# Side-chain changes in a nanobody directed at ClpS

Our target was a bacterial adaptor protein ClpS core domain-containing protein.

Target sequence: MNAIGIPELLERSAHQTQGAGRHRVVIHNNDTTSYEDVIMILIAATGCDTQEAVIETWEAHTFGQANVHFADVSECEDVALVISSIGVRTEVLPEWND

Starting nanobody (numbered sequentially along the chain): QVQLVESGGGSVQAGGSLRLSCAASGSTSGILDTGWYRQAPGKQRELVAAISTRGLTNYADFVKGRFTISRDNAKNTVYLQMNSLKPEDTAVYYCKADLFLEGVSLEFVDYWGQGTQVTVSS

Predicted starting complex, target first:
Amino acid sequence: MNAIGIPELLERSAHQTQGAGRHRVVIHNNDTTSYEDVIMILIAATGCDTQEAVIETWEAHTFGQANVHFADVSECEDVALVISSIGVRTEVLPEWND
Amino acid sequence: QVQLVESGGGSVQAGGSLRLSCAASGSTSGILDTGWYRQAPGKQRELVAAISTRGLTNYADFVKGRFTISRDNAKNTVYLQMNSLKPEDTAVYYCKADLFLEGVSLEFVDYWGQGTQVTVSS
Repeated sequence: MNAIGIPELLERSAHQTQGAGRHRVVIHNNDTTSYEDVIMILIAATGCDTQEAVIETWEAHTFGQANVHFADVSECEDVALVISSIGVRTEVLPEWND
Repeated sequence: QVQLVESGGGSVQAGGSLRLSCAASGSTSGILDTGWYRQAPGKQRELVAAISTRGLTNYADFVKGRFTISRDNAKNTVYLQMNSLKPEDTAVYYCKADLFLEGVSLEFVDYWGQGTQVTVSS
């Protein structure tokens, strides 16, 4: 129906596209990047405040990983590139498992 | 300054349950996580469970689903529900909170409760 179907686009496509297209950026613990550098890159990449960046950094270090951004896939990929530029292992995953 | 007050310890038969509470008071806004640690006589202190301010949890392998950590942000209280208790769970249980201190660069500190005894008899 809807590579081409117009009715799918009108009503359900928005919900499915938003749900299926919504993504999260996940950072993982690493041994080589300082807390300060991770905090700074999280602020630069996502625009969050310092308290949020500290919480996210602590969660990655202490709990193994942290969600740091929620957006469409294109924005999440841009954010992940910035974060990974300093060696932080970073993934873009669907926010919802469909 | 943060103060941690533990409660809920005591004696129980093997297979029983206890719920520990750790109530935080004072300047609690900087708390990053709260956890439970235990120390049996002659043993090193070991992590039991921890919970982040955003609700992520971490459990020691020996817990194996028997304990559940949870928090009530409105009461600044963290709970450890301990089920299917075994004699080897006998220890002093300590609450610990890790904090970020605003106003200095990246200052991280911790605070400990006084400890509460848990005794599980066979």

The structures and binding effects that follow were all predicted by computation, not measured at the bench.

## Step 1: D33->Y

Our calculations indicated that D33->Y, in the binder's CDR1, strongly disfavored complex formation. The aspartate had hydrogen-bonded to target W58 and rested against both that ring and target F63. With tyrosine there, we had no reliable model of the complex. A large ring may simply not have fitted where a short polar group had met two aromatics. The starting design remained the incumbent.

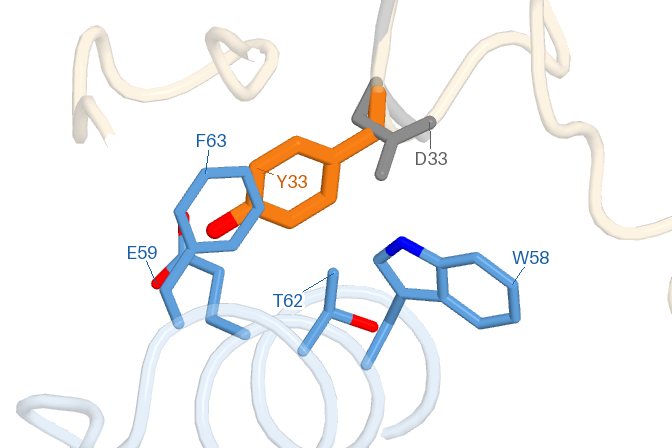
D33->Y laid onto the earlier pose, with the old side chain in gray, the new one in orange, and target W58, E59, T62 and F63 in blue. In every panel, a dashed line is a polar contact in that particular model; the description keeps to bonds found in a majority of the models.

## Step 2: D98->N

Versus the incumbent, D98->N in CDR3 was predicted to bind better. Both side chains lay against target W58, so the contacts alone did not explain the gain. But consider the chemistry: asparagine kept the shape and dropped the charge. A neutral amide was plausibly easier to bury beside a tryptophan, particularly on so acidic a target. This variant became the incumbent.

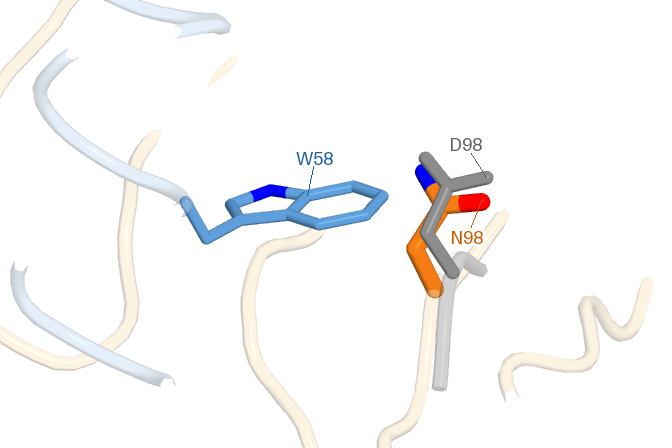
D98->N beside target W58.

## Step 3: L32->T + R54->I

Per the model, L32->T + R54->I probably impaired recognition severely. In CDR1, L32 had leaned on target I55 and W58. In CDR2, R54 had lain along target I55, formed salt bridges with E56 and E59, and hydrogen-bonded to the backbone of N67. The variant could not be placed with confidence. Threonine offered less hydrophobic surface and isoleucine no charge, and either loss could have mattered. We kept neither change.

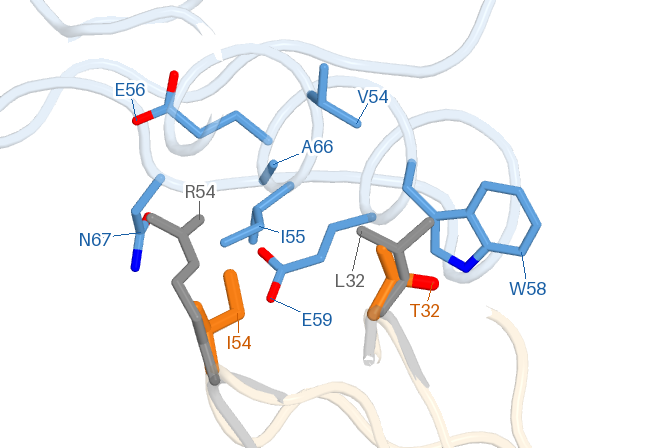
L32->T + R54->I superimposed on the earlier pose, near target I55, E56, W58, E59 and N67.

## Step 4: D33->S + F100->I

The calculations put D33->S + F100->I at a large disadvantage in forming the complex. Binder D33 had supplied the hydrogen bond to target W58, while F100, in CDR3, had covered target V54. No convincing bound arrangement emerged afterward. Serine may have been too short for that bond, or isoleucine a poor substitute for a flat ring. The incumbent stood.

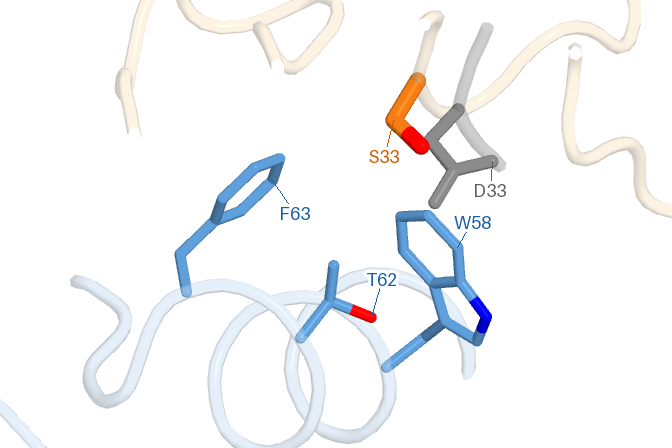
D33->S with target W58, T62 and F63.

## Step 5: D33->L + S52->P

Compared with the incumbent, D33->L + S52->P was expected to bind far worse. Notice what the old residues had in common: binder D33 hydrogen-bonded to target W58, binder S52 in CDR2 did so to target E59, and both touched target F63. Neither new side chain could form such bonds, and proline might also have distorted the loop. The binding geometry was left uncertain, and the pair was dropped.

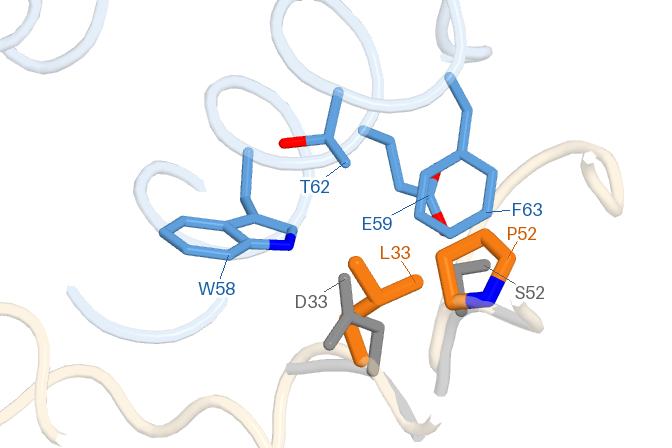
D33->L + S52->P placed on the earlier pose, among target W58, E59, T62 and F63.

## Step 6: L56->I + F108->Y

According to the model, L56->I + F108->Y probably did great harm to recognition. L56, in CDR2, had sat against target E59 and F63, and F108, in CDR3, against target Y35, V54 and W58. The changes looked conservative, yet they gave no trustworthy complex to inspect. Branching nearer the backbone at 56, or a hydroxyl in hydrophobic surroundings at 108, might have spoiled the fit. Neither was carried forward.

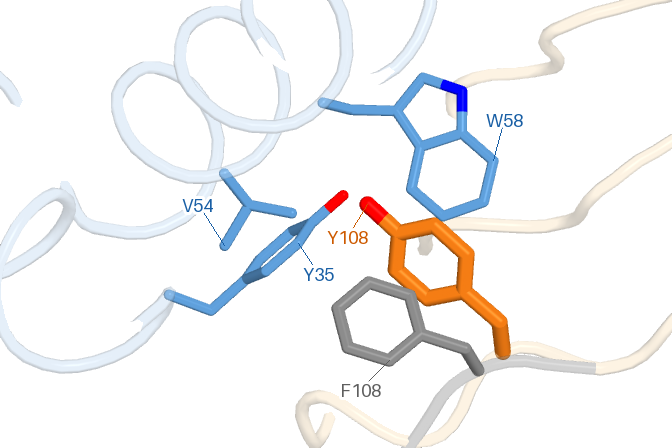
F108->Y overlaid on the earlier pose, with target Y35, V54 and W58.

## Step 7: L32->Y

Our calculations indicated that L32->Y weighed heavily against complex formation. The CDR1 leucine had nestled against I55 and W58 on a target helix, whereas the tyrosine variant found no dependable docking position. Because this change came alone, we could assign it the loss. The site apparently suited a moderate aliphatic group better than a long, rigid ring with a polar tip. Leucine stayed.

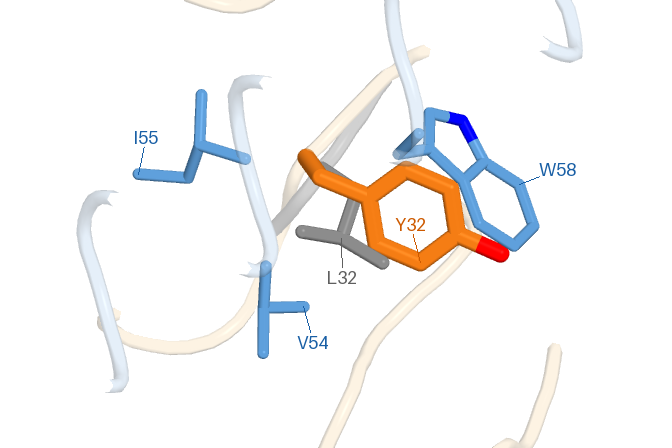
L32->Y set onto the earlier pose, next to target V54, I55 and W58.

## Step 8: L32->F + N98->M

Against the incumbent, L32->F + N98->M was computed to bind much worse. Both original residues had touched target W58, one from CDR1 and one from CDR3, and the variant's contacts could not be read reliably. Another ring at binder position 32 suggested crowding again, although the longer, less polar methionine could also have contributed. We retained L32 and N98.

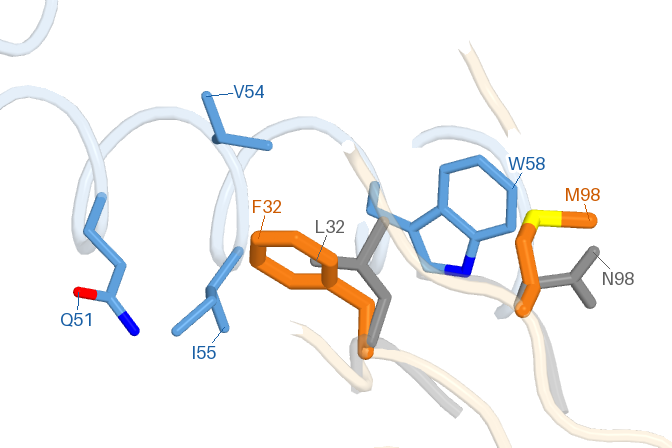
L32->F + N98->M on the earlier pose, with target Q51, V54, I55 and W58.

## Step 9: I51->L + L56->V

Per the model, I51->L + L56->V, both in CDR2, probably weakened recognition sharply. Binder I51 had only grazed target F63, while L56 had rested on target E59 and F63. Neither replacement kept a consistent contact, and the nanobody shifted on the target.

Binder R54 gained a salt bridge to target E52, and binder N98 a hydrogen bond to target W58. However, binder D33 lost its own bond to W58, and both it and binder A50 came away from target F63. The new polar contacts apparently did not make up for disturbing this aromatic patch. The incumbent held.

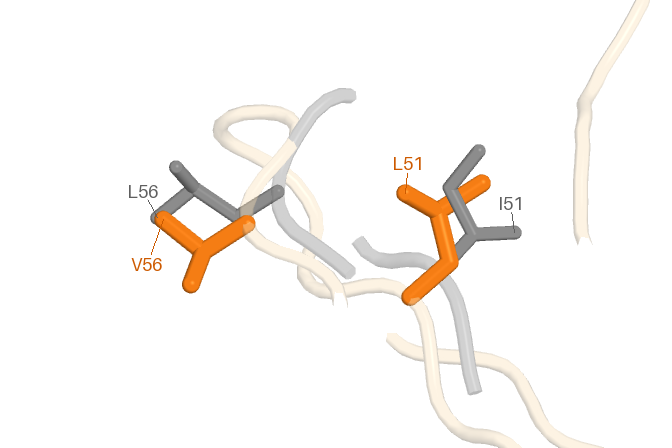
I51->L + L56->V with the old binder laid onto the new pose, and no target residue near enough to draw.

## Step 10: N58->G

In our calculations, N58->G in CDR2 made complex formation far less favorable. The binder's asparagine had pressed against target F63, and glycine scarcely reached it. Removing the side chain probably left part of that ring uncovered, and glycine's flexibility may have loosened the backbone too. The change was discarded.

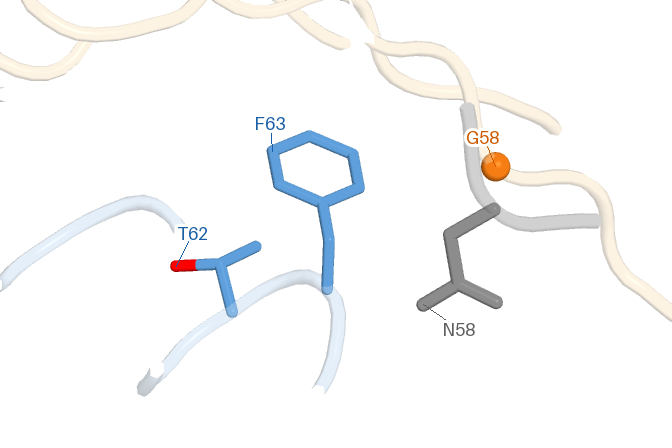
N58->G near target T62 and F63.

## Step 11: L56->A

Versus the incumbent, L56->A was predicted to bind about equally well. Alanine kept this CDR2 position in touch with target F63 but no longer reached target E59, while binder R54 picked up a salt bridge to target E52. So leucine's bulk seemed dispensable, and lost size at 56 was unlikely to be the whole story in step 9. With no clear gain, the incumbent kept L56.

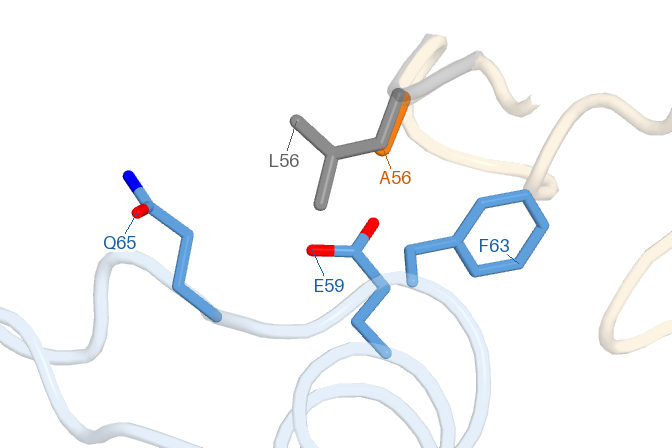
L56->A with target E59, F63 and Q65.

## Step 12: R54->N + T57->F

The model suggested that R54->N + T57->F, in CDR2, probably impaired recognition. The new N54 hydrogen-bonded to target E59 through both backbone and side chain, but it lacked arginine's salt bridges to target E56 and E59 and its reach to I55 and N67. Binder position 57 merely brushed target F63, before and after.

Over in CDR3, F100 gained contact with target Q51, and L106 traded target E36 for V54. Losing a positive charge beside the glutamates was a plausible cause, though it was not tested alone. Both changes were set aside.

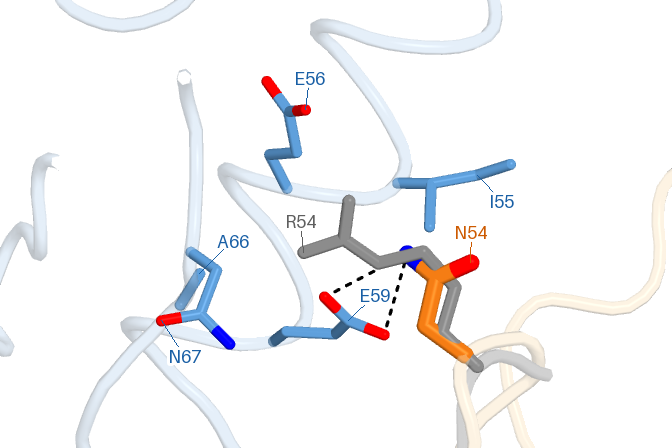
R54->N among target I55, E56, E59, A66 and N67.

## Step 13: I51->G + L106->F

Our calculations indicated that I51->G + L106->F disfavored complex formation. Binder position 51 stayed in marginal contact with target F63. In CDR3, L106 had lain against the target's helical E36 and I39, but phenylalanine found no lasting partner. Binder T53 also lost touch with target I55. The ring may have fitted poorly, or glycine may have deprived CDR2 of internal support. The incumbent was unchanged.

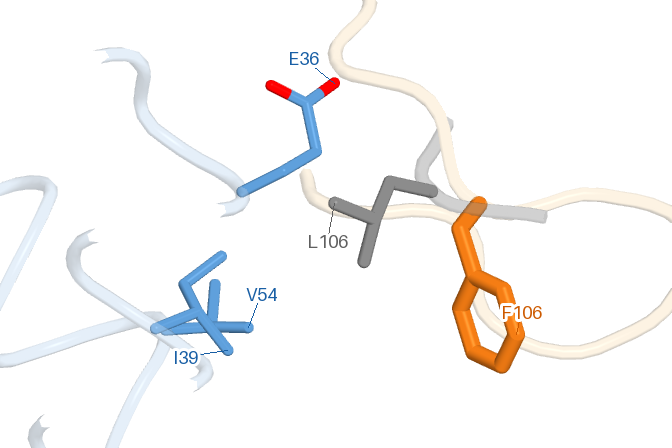
L106->F with target E36, I39 and V54.

## Step 14: D33->F + L56->M

Relative to the incumbent, D33->F + L56->M was modelled as binding far worse. Binder D33 had engaged target W58 and F63, and binder L56 target E59 and F63; the variant yielded no credible placement. Phenylalanine added bulk and could not reproduce aspartate's hydrogen bond. That fitted the earlier losses involving position 33, though we could not rule out the methionine. Neither change survived.

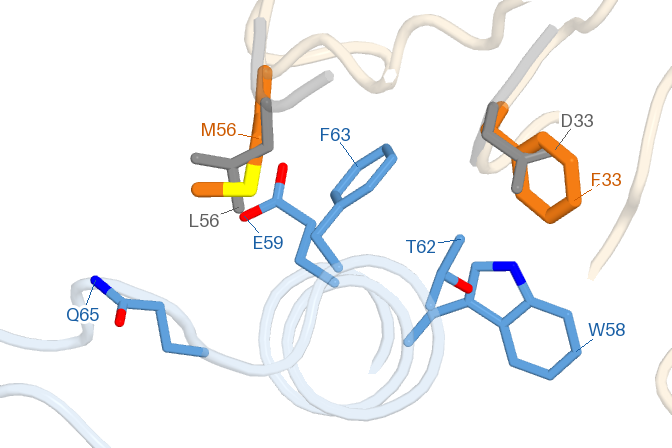
D33->F + L56->M alongside target W58, E59, T62, F63 and Q65.

## Step 15: L56->A + N58->K

Per the model, L56->A + N58->K in CDR2 probably enhanced recognition. Here alanine touched both target E59 and F63, as leucine had. Lysine preserved asparagine's contact with F63 and added a hydrogen bond to the backbone of target T62.

Recall that L56->A alone had been roughly neutral. That pointed to lysine, whether by itself or helped by a smaller neighbor. Its hydrocarbon stem could plausibly lie along the ring while its amino group reached the backbone. This variant, still carrying N98, became the incumbent.

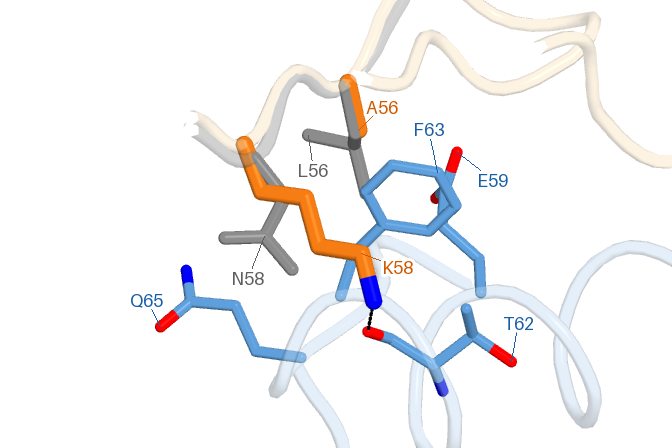
L56->A + N58->K beside target E59, T62, F63 and Q65.

## Step 16: L106->V + F108->Y

The calculations indicated that L106->V + F108->Y, both in CDR3, greatly disfavored complex formation. Binder position 106 left target E36 and I39 for T50. Position 108 kept target Y35 but exchanged W58 for V54. The disturbance spread to the other loops: binder D33 lost its hydrogen bond to target W58, and binder A56 its contact with target E59. F108->Y had now appeared in two large losses, but never alone, so it remained only a suspect. We kept the incumbent.

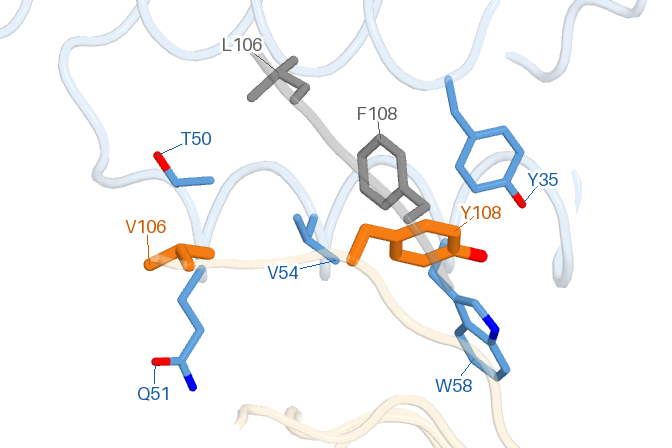
L106->V + F108->Y with the old binder laid onto the new pose, showing target Y35, T50, Q51, V54 and W58.

## What this target wanted from a binder

The best design came from step 15 and carried L56->A + N58->K + D98->N. It was predicted to bind better than the starting nanobody, with a confidently modelled interface.

Final sequence: QVQLVESGGGSVQAGGSLRLSCAASGSTSGILDTGWYRQAPGKQRELVAAISTRGATKYADFVKGRFTISRDNAKNTVYLQMNSLKPEDTAVYYCKANLFLEGVSLEFVDYWGQGTQVTVSS

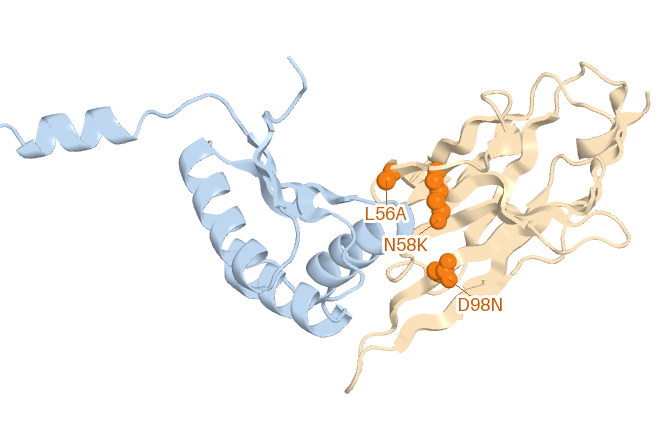
The whole final complex, with the target in pale blue, the binder in pale orange, and the side chains that differ from the start as orange spheres.

So what should we take away? The predictions favored a binder fitted closely around target W58 and F63. That meant a short hydrogen-bonding aspartate at binder position 33, a neutral amide at 98, and an aliphatic leucine at 32. At binder position 58 they favored a side chain that covered F63, best of all a lysine reaching the backbone of target T62, with alanine sufficient at 56.

Around that center, the favored designs met target E59 with binder S52, and both E56 and E59 with the long, positive R54. They also kept hydrophobic CDR3 residues: F100 on target V54, L106 on target E36 and I39, and F108 on target Y35 and W58. These preferences were less certain, since those positions changed only in pairs.

The predictions argued most directly against tyrosine at binder position 32 or 33 and glycine at 58. More broadly, they favored leaving D33 and its bond to target W58 undisturbed, since every variant that replaced the residue or lost the bond was predicted to bind far worse.